The target is a glutathione S-transferase C-terminal domain-containing protein from Gammaproteobacteria.

Target sequence: MNILTPWAKASCSPPGERRWACLTRQALGDGMLDAAMLARYEGLVRHPKLQSEAWYKAQLEKIHAALDEIERQADILEALPLEIGTLTLGCALGYLDFRFPELDWRRDHPQAERWFAKFDHQPAMAATRPHV

Starting nanobody, numbered sequentially along its chain: EVQLVESGGGLVQPGGSLRLSCAASGRTDGTLLMGWYRQAPGKGRELVAGIIAVVGLTGYADSVKGRFTISRDNAKNTLYLQMNSLRPEDTAVYYCAFLIADESPLNPRYYFYWGQGTLVTVSS

Predicted structure:
């Protein structure tokens, strides 16, 4: 059961007319994550003799379509602040790096790569340092 | 099933600092996102900072960049928000949230969990 409820998404969205665009980007990222998880199940978890090539290919096509959409709007994403829509897109791209490194999604999506590179690396040790 | 418990809120003067903690318990393997959100009185809940957990990337709302630092301690299963140079407009209830994937072979899903919130008041 997916627990990304409209309440959580709506309450975290920017106000006004930007809200719809933010929710649409969140839905794009959610859809990409769904397709990636289903592809992982089919290709990496399911017994090889039970695998459906057509089903696996359909999930990859959804991932590629989402990547193409992120690529098309990358200039807009560069100008957007961190919000639930952009964070969800970043999460989806990070999931591909984590579970599908062989996909090399950056090869055909250089503008999406440029946008994604703007996220900072987590300084795991910084939380324990005092700030003055 | 996952429970999130925030702590560390309180009353602080402008320019002061607080460190919020979010202790996660239960099944947290498969965490995709961790984040801090805040809700001021009469306003919607806004994203403050987030971690893309599987690749260790962070992002911040423009209003807190340079002042707030999100971090985690995987050994303690705890998310932190270090808040420095606090301002009256940072006054809000702060919530942590986790997005967790269940990569079950039969029905892969993901779940979004919220904590109960911790109040931060910045006032002279």
């Amino acid at each position: 059961m997916n627990i990304l409820t409209p309440w959580a998404k709506a309450s975290c969205s920017p106000p006004g007319e930007r809200r719809w665009a933010c929710l649409t980007r969140q839905a794009l990222g959610d859809g990409m994550l769904d397709a990636a998880m289903l592809a992982r199940y089919e290709g990496l978890v399911r017994h090889p003799k039970l695998q459906s090539e057509a089903w696996y290919k359909a999930q990859l096509e959804k991932i590629h379509a989402a990547l193409d959409e992120i690529e098309r709007q990358a200039d807009i994403l560069e100008a957007l602040p961190l919000e639930i829509g952009t964070l969800t897109l970043g999460c989806a791209l990070g999931y591909l790096d984590f579970r599908f490194p062989e996909l090399d999604w950056r090869r055909d999506h250089p503008q999406a790569e440029r946008w994604f590179a703007k996220f900072d690396h987590q300084p795991a040790m910084a939380a324990t340092r005092p700030h003055v | 099933e996952v429970q999130l418990v925030e702590s560390g809120g309180g009353l602080v003067q402008p320019g002061g600092s607080l460190r919020l903690s979010c202790a996660a318990s239960g099944r947290t393997d498969g965490t995709l996102l961790m984040g801090w959100y805040r809700q001021a009185p009469g306003k919607g809940r806004e994203l403050v900072a987030g971690i893309i957990a599987v690749v260790g990337l962070t992002g911040y709302a423009d209003s807190v960049k340079g002042r707030f630092t999100i971090s985690r301690d995987n050994a303690k299963n705890t998310l932190y928000l270090q808040m420095n140079s606090l301002r009256p407009e940072d006054t809000a209830v702060y919530y942590c949230a986790f997005l967790i994937a269940d990569e079950s072979p039969l029905n892969p899903r993901y779940y979004f969990y919220w904590g109960q919130g911790t109040l931060v008041t910045v006032s002279s």

All structures and binding effects described here are computed predictions, not measurements.

## Mutant 1

Problem: What happens when the starting binder receives L32K/I52A, in CDR1 and CDR2?

Solution: It becomes a far poorer predicted binder, so the start remains the running best. Binder L32 originally rests against target Y95, and binder I52 against target G90, C91 and F119. The mutant cannot be placed reliably on the target. Adding charge and removing bulk probably both suit this nonpolar surface poorly, but their effects cannot be separated.

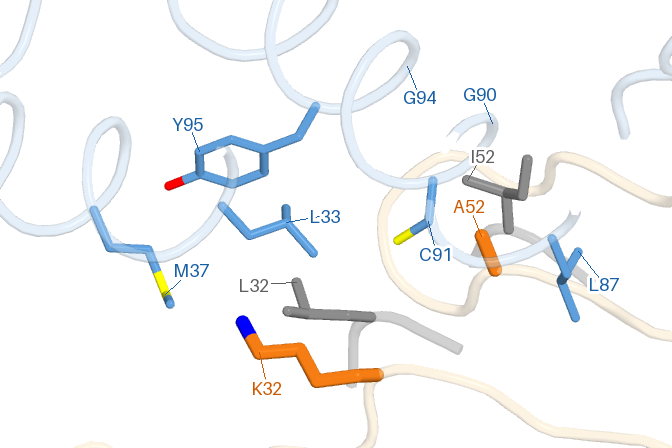
L32K/I52A near target G90, C91 and Y95, with old side chains gray, new ones orange and target residues blue. In every panel, a dashed line is a polar contact in that particular model; the text goes by what most predictions agree on, which may be fewer bonds.

## Mutant 2

Problem: How does G56D/T58L, in CDR2, compare with the start?

Solution: The modelled interface improves, and both mutations enter the running best. Binder positions 56 and 58 keep their backbone hydrogen bonds to target loop residues Q122 and D120, respectively. Leucine gives up threonine's additional bond to the target D120 backbone but lies against that residue as well as Q122. Aspartate adds no contact, though it may restrain a loop that glycine leaves flexible. Neither mutation can be credited alone.

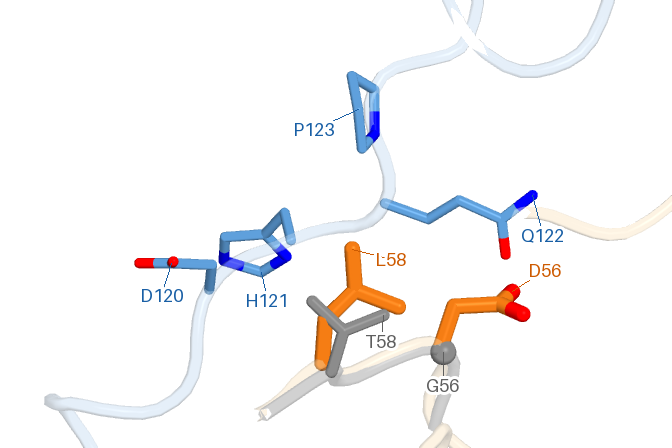
G56D/T58L beside target D120, H121, Q122 and P123.

## Mutant 3

Problem: Mutant 2 receives L58G/L106K, in CDR2 and CDR3. What is the effect?

Solution: The pair is predicted to be harmless but offers no gain, and is not kept. Glycine loses leucine's packing against target D120 and Q122 while retaining the backbone bond to D120, suggesting that this side chain is dispensable. Binder position 106 only grazes target Y41 with either residue.

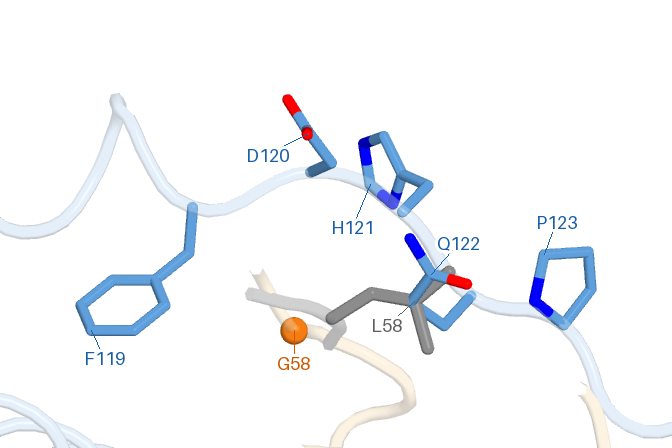
L58G beside target D120, H121 and Q122.

## Mutant 4

Problem: What does L99Y/Y110R, in CDR3, do to mutant 2?

Solution: The result is a better predicted binder and becomes the running best. Binder L99 has no consistent partner, whereas Y99 hydrogen-bonds to target D30. Binder Y110 bonds to the backbone of target L33 and D34. Arginine instead bonds to the target D30 backbone and forms salt bridges with D30 and D34, still lying against target L33 and M37. A positive charge plausibly suits these two acids, one helical turn apart, although either mutation could supply the gain.

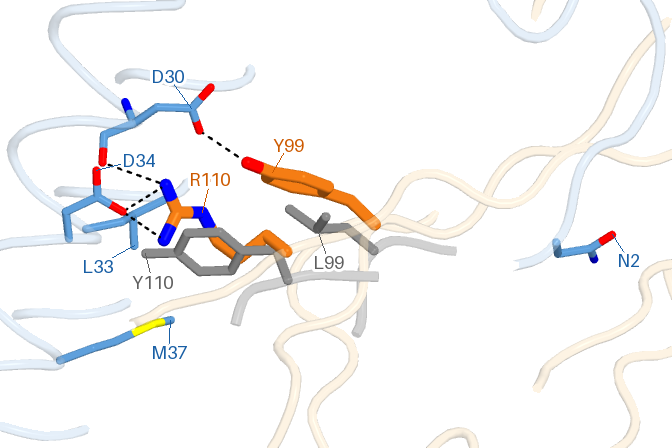
L99Y/Y110R with target D30, L33, D34 and M37.

## Mutant 5

Problem: How does mutant 4 respond to Y99F/R110K at the same CDR3 sites?

Solution: Predicted binding is about the same, and mutant 4 stays. Phenylalanine lacks the hydroxyl that bonds to target D30 but makes nonpolar contact with target L33 and C91. Lysine loses arginine's backbone bond yet preserves both salt bridges, so positive charge may matter more than which residue provides it.

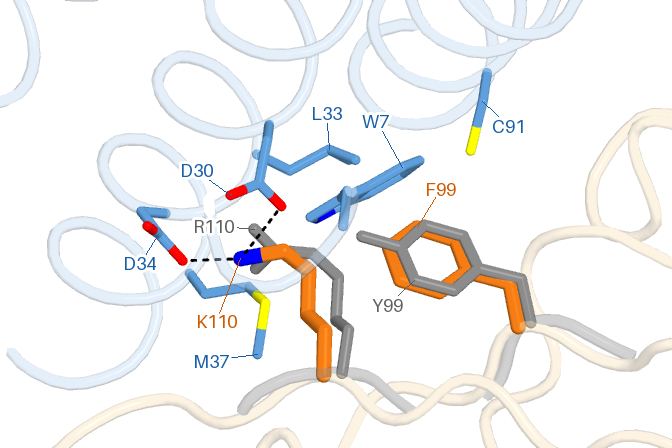
Y99F/R110K with target D30, L33, D34 and C91.

## Mutant 6

Problem: I52W/R110H puts rings into CDR2 and CDR3. How does it fare against mutant 4?

Solution: The modelled interface deteriorates sharply, and the pair is dropped. Tryptophan keeps isoleucine's contacts with target G90, C91 and F119, reaches L82 and L87, and bonds to the L87 backbone. Histidine hydrogen-bonds to target D34, but both salt bridges vanish. Lost charge, crowding around the tryptophan, or both may outweigh the added contacts.

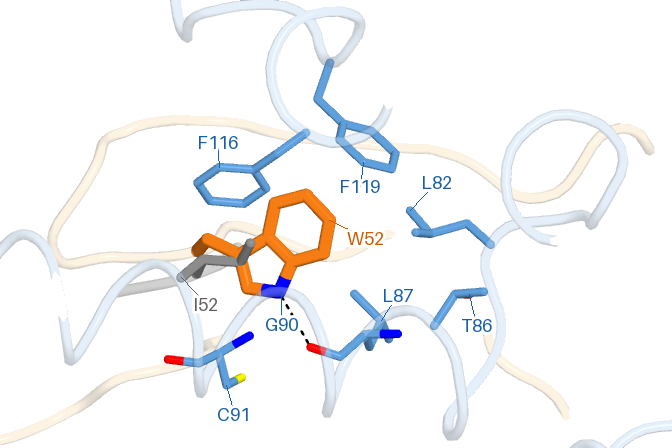
I52W among target L82, L87, G90, C91 and F119.

## Mutant 7

Problem: What follows from L58R/P108L, in CDR2 and CDR3 of the running best?

Solution: The mutant is expected to bind about equally well and is not adopted. Arginine keeps the backbone bond to target D120, trading some packing for a hydrogen bond to target Q122. Binder position 108 stays against target M37 and exchanges target L38 for Y41. Both sites appear tolerant, unless opposing effects cancel.

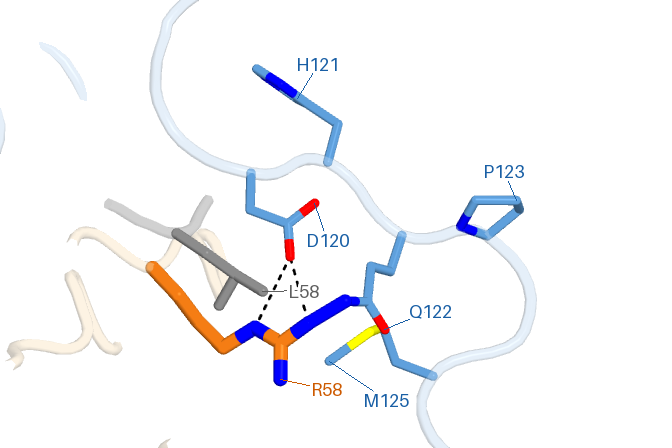
L58R beside target D120, H121 and Q122.

## Mutant 8

Problem: I51F/L57V enlarges one CDR2 side chain and shortens another. What is the net result?

Solution: It is predicted to destabilize the complex, leaving mutant 4 in place. Binder I51 only brushes target Q122, and phenylalanine finds no lasting partner. Binder L57 sits against target F116, F119 and H121, while valine no longer reaches F116. Poorer filling of this aromatic patch is a likely cause, though binder F51 could also disturb the nanobody itself.

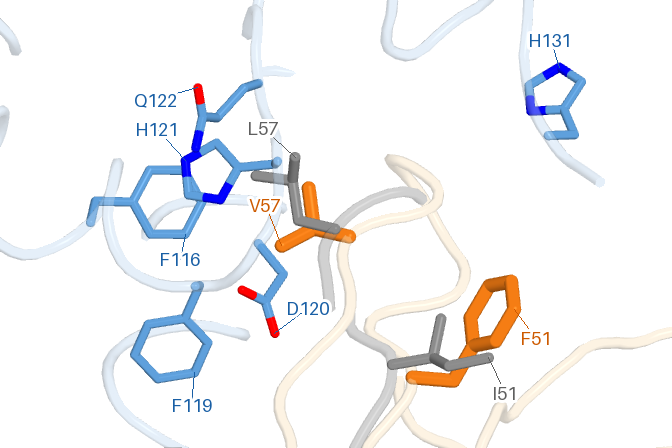
I51F/L57V with target F116, F119, H121 and Q122.

## Mutant 9

Problem: How does L58I/R110P, in CDR2 and CDR3, compare with the running best?

Solution: It is expected to be a weaker binder and is set aside. Isoleucine retains the backbone bond to target D120 and packing against Q122. Proline touches only target M37, giving up the bonds to target D30 and D34. Since binder position 58 accepts even glycine in mutant 3, R110P is the likelier cause.

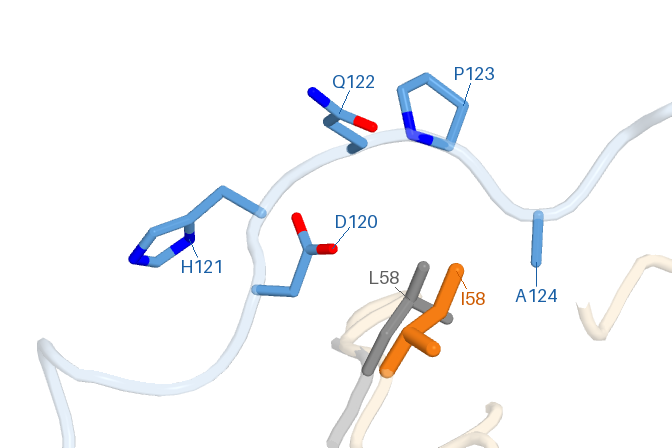
L58I beside target D120, H121 and Q122.

## Mutant 10

Problem: What does D56Q/L57I, at neighboring CDR2 positions, do to the running best?

Solution: The pair is predicted to be very harmful and is discarded. Glutamine keeps the backbone bond to target Q122, and isoleucine still meets target F116, F119 and H121, so these contacts do not explain the loss. However, the binder shifts, and its I52 exchanges target F119 for L87. Isoleucine branches next to the backbone, like valine in mutant 8, and that shape may fit poorly here.

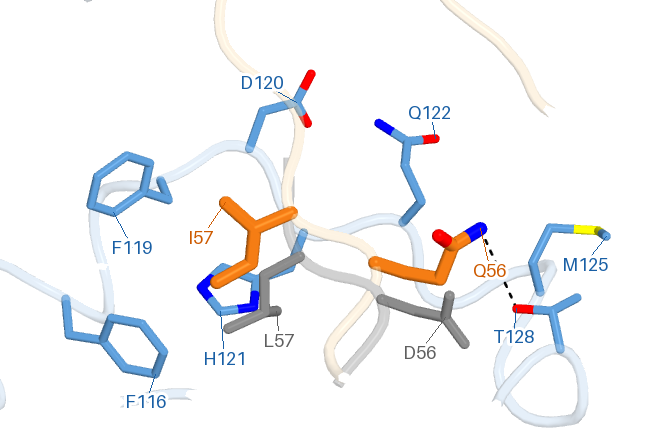
D56Q/L57I with target F116, F119, H121 and Q122.

## Mutant 11

Problem: G59V/R110W adds nonpolar bulk to CDR2 and CDR3. How does the complex respond?

Solution: The mutations are predicted to destabilize it greatly, and neither is kept. Valine presses against target L82 and F119, which glycine scarcely reaches. Tryptophan covers target L33, D34 and M37 but forms no salt bridges. The binder moves, its L47 leaving target E83 and its A101 leaving target M37. Valine may act as a wedge, compounding the loss of charge.

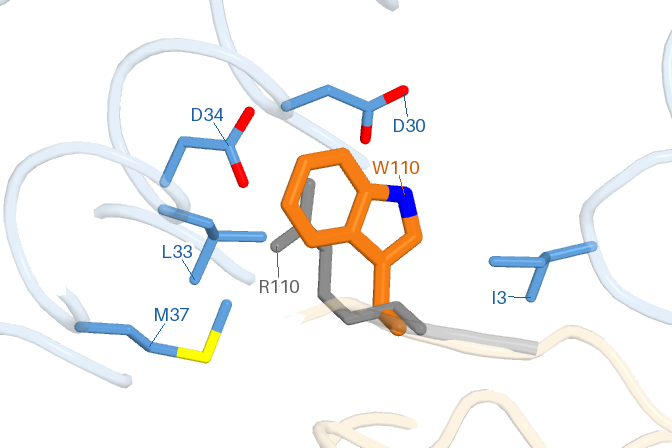
R110W with target D30, L33, D34 and M37.

## Mutant 12

Problem: Where does D56E/G59T, in CDR2, stand against mutant 4?

Solution: It is a poorer predicted binder, so mutant 4 stays. Glutamate preserves the charge but loses the backbone bond to target Q122, merely skimming that loop. Threonine makes closer contact than glycine with target L82 and F119. The missing bond, the added bulk, or both could be responsible.

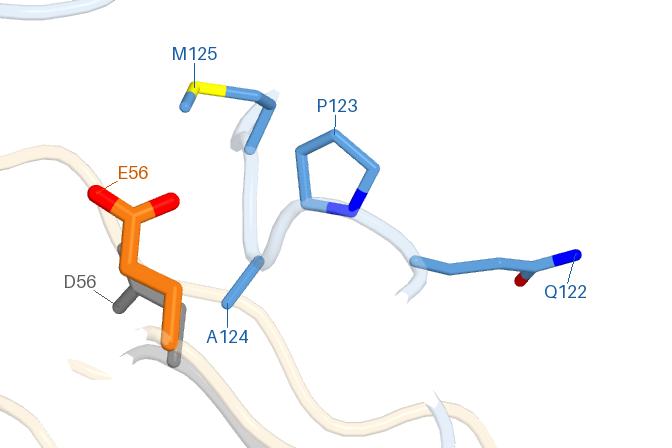
D56E near target Q122, P123 and A124.

## Mutant 13

Problem: What is the effect of L58N/G59I, also in CDR2?

Solution: This mutant is expected to be a much weaker binder and is not carried forward. Asparagine holds the backbone bond to target D120, while isoleucine contacts target L82, L87 and F119. The binder repositions: its framework residues Y37 and W114 lose target C12, and its L47 loses target E83. Given the tolerance seen at binder position 58, bulk at 59 is the stronger suspect.

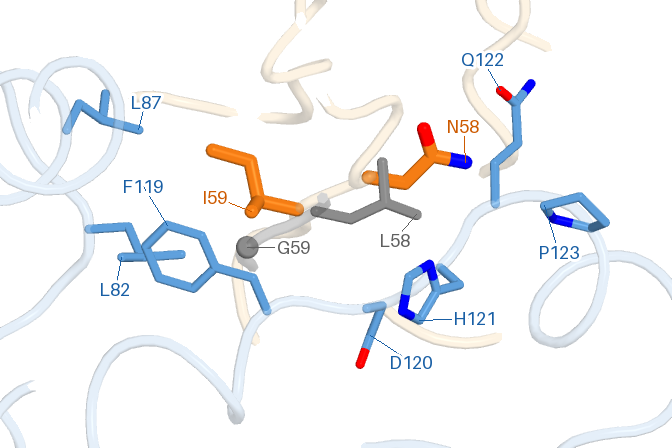
L58N/G59I with target L82, L87, F119 and D120.

## Mutant 14

Problem: P105F/R110F places two phenylalanines in CDR3. What happens?

Solution: The modelled interface deteriorates, and the running best is unchanged. Binder P105 rests on target Y41, which its replacement hardly meets. Binder F110 contacts target N2, L33, D34 and M37 but cannot pair with the acids. Nonpolar contact again seems a poor substitute for salt bridges, though looser packing at target Y41 may contribute.

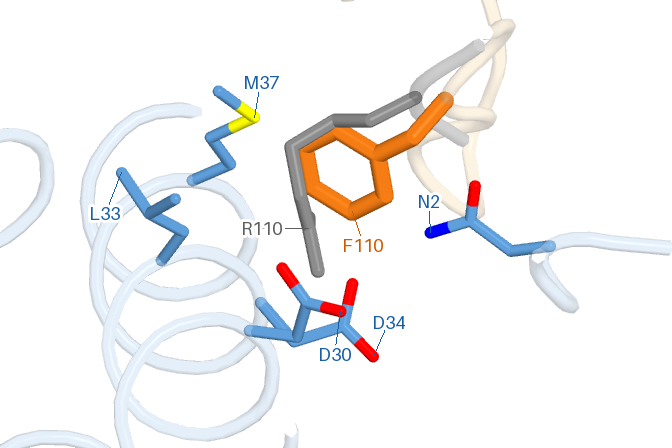
R110F with target N2, D30, L33, D34 and M37.

## Mutant 15

Problem: How does the running best fare with I52T/P105Y, in CDR2 and CDR3?

Solution: It becomes a far poorer predicted binder, and the pair is dropped. Threonine keeps target C91 but loses G90 and F119, while tyrosine maintains contact with target Y41. The binder shifts, separating its L32 from target C91 and Y95 and its L47 from target L87. The smaller, more polar threonine probably fails to anchor CDR2, although its effect is not isolated.

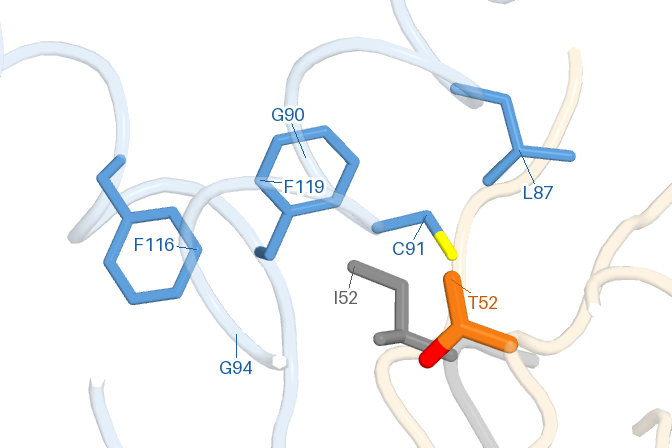
I52T among target G90, C91 and F119.

## Mutant 16

Problem: L33N/L58G replaces binder leucines in CDR1 and CDR2. What results?

Solution: The pair is predicted to be harmless, with no gain over the running best. Asparagine meets target L87 and C91 just as leucine does, perhaps because their sizes are similar. Glycine again sheds side-chain packing while preserving the backbone bond to target D120.

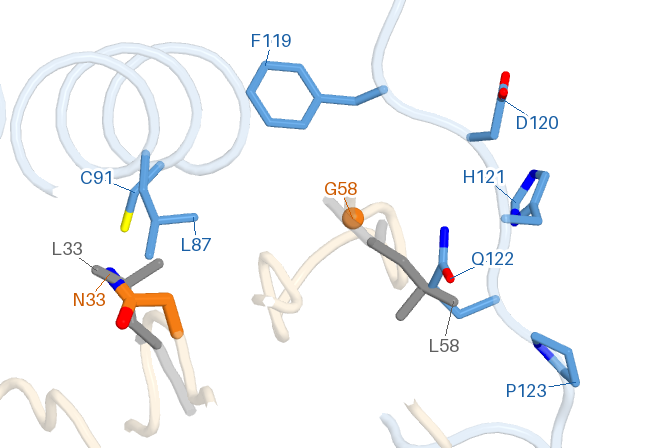
L33N/L58G with target L87, C91, D120 and Q122.

## The resulting design

The overall best is mutant 4, a better predicted binder than the start, with a confidently modelled interface. It carries G56D/T58L/L99Y/Y110R.

Final sequence: EVQLVESGGGLVQPGGSLRLSCAASGRTDGTLLMGWYRQAPGKGRELVAGIIAVVDLLGYADSVKGRFTISRDNAKNTLYLQMNSLRPEDTAVYYCAFYIADESPLNPRRYFYWGQGTLVTVSS

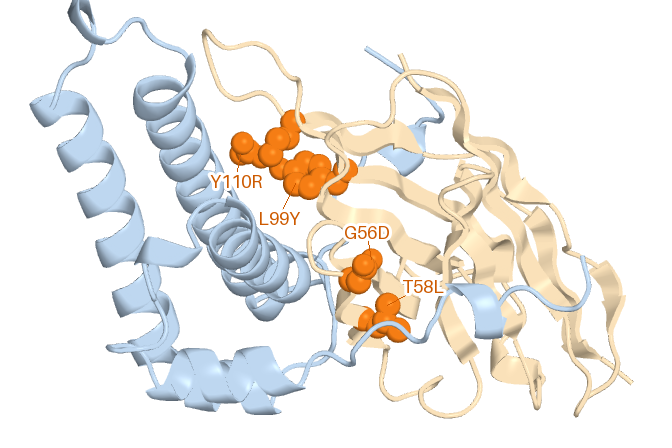
The whole final complex, with the target pale blue, the binder pale orange and side chains that differ from the start as orange spheres.

Because the mutations come in pairs, preferences at single positions are inferences. The predictions favor a closely fitted nonpolar core: binder I52 against target G90, C91 and F119, binder L57 against target F116, F119 and H121, and binder L32 against target M37, C91 and Y95. Beside this core, binder positions 56 and 58 hold target Q122 and D120 through backbone bonds. Aspartate is the favored residue at 56, while 58 accepts leucine, glycine or arginine.

In CDR3, the predictions favor arginine or lysine at 110, facing target D30 and D34, together with tyrosine or phenylalanine at binder position 99. They argue against removing that positive charge, placing a charge at binder position 32, resizing 52, putting valine or isoleucine at 57, or replacing the glycine at 59 with a bulkier residue, even when the change adds contacts.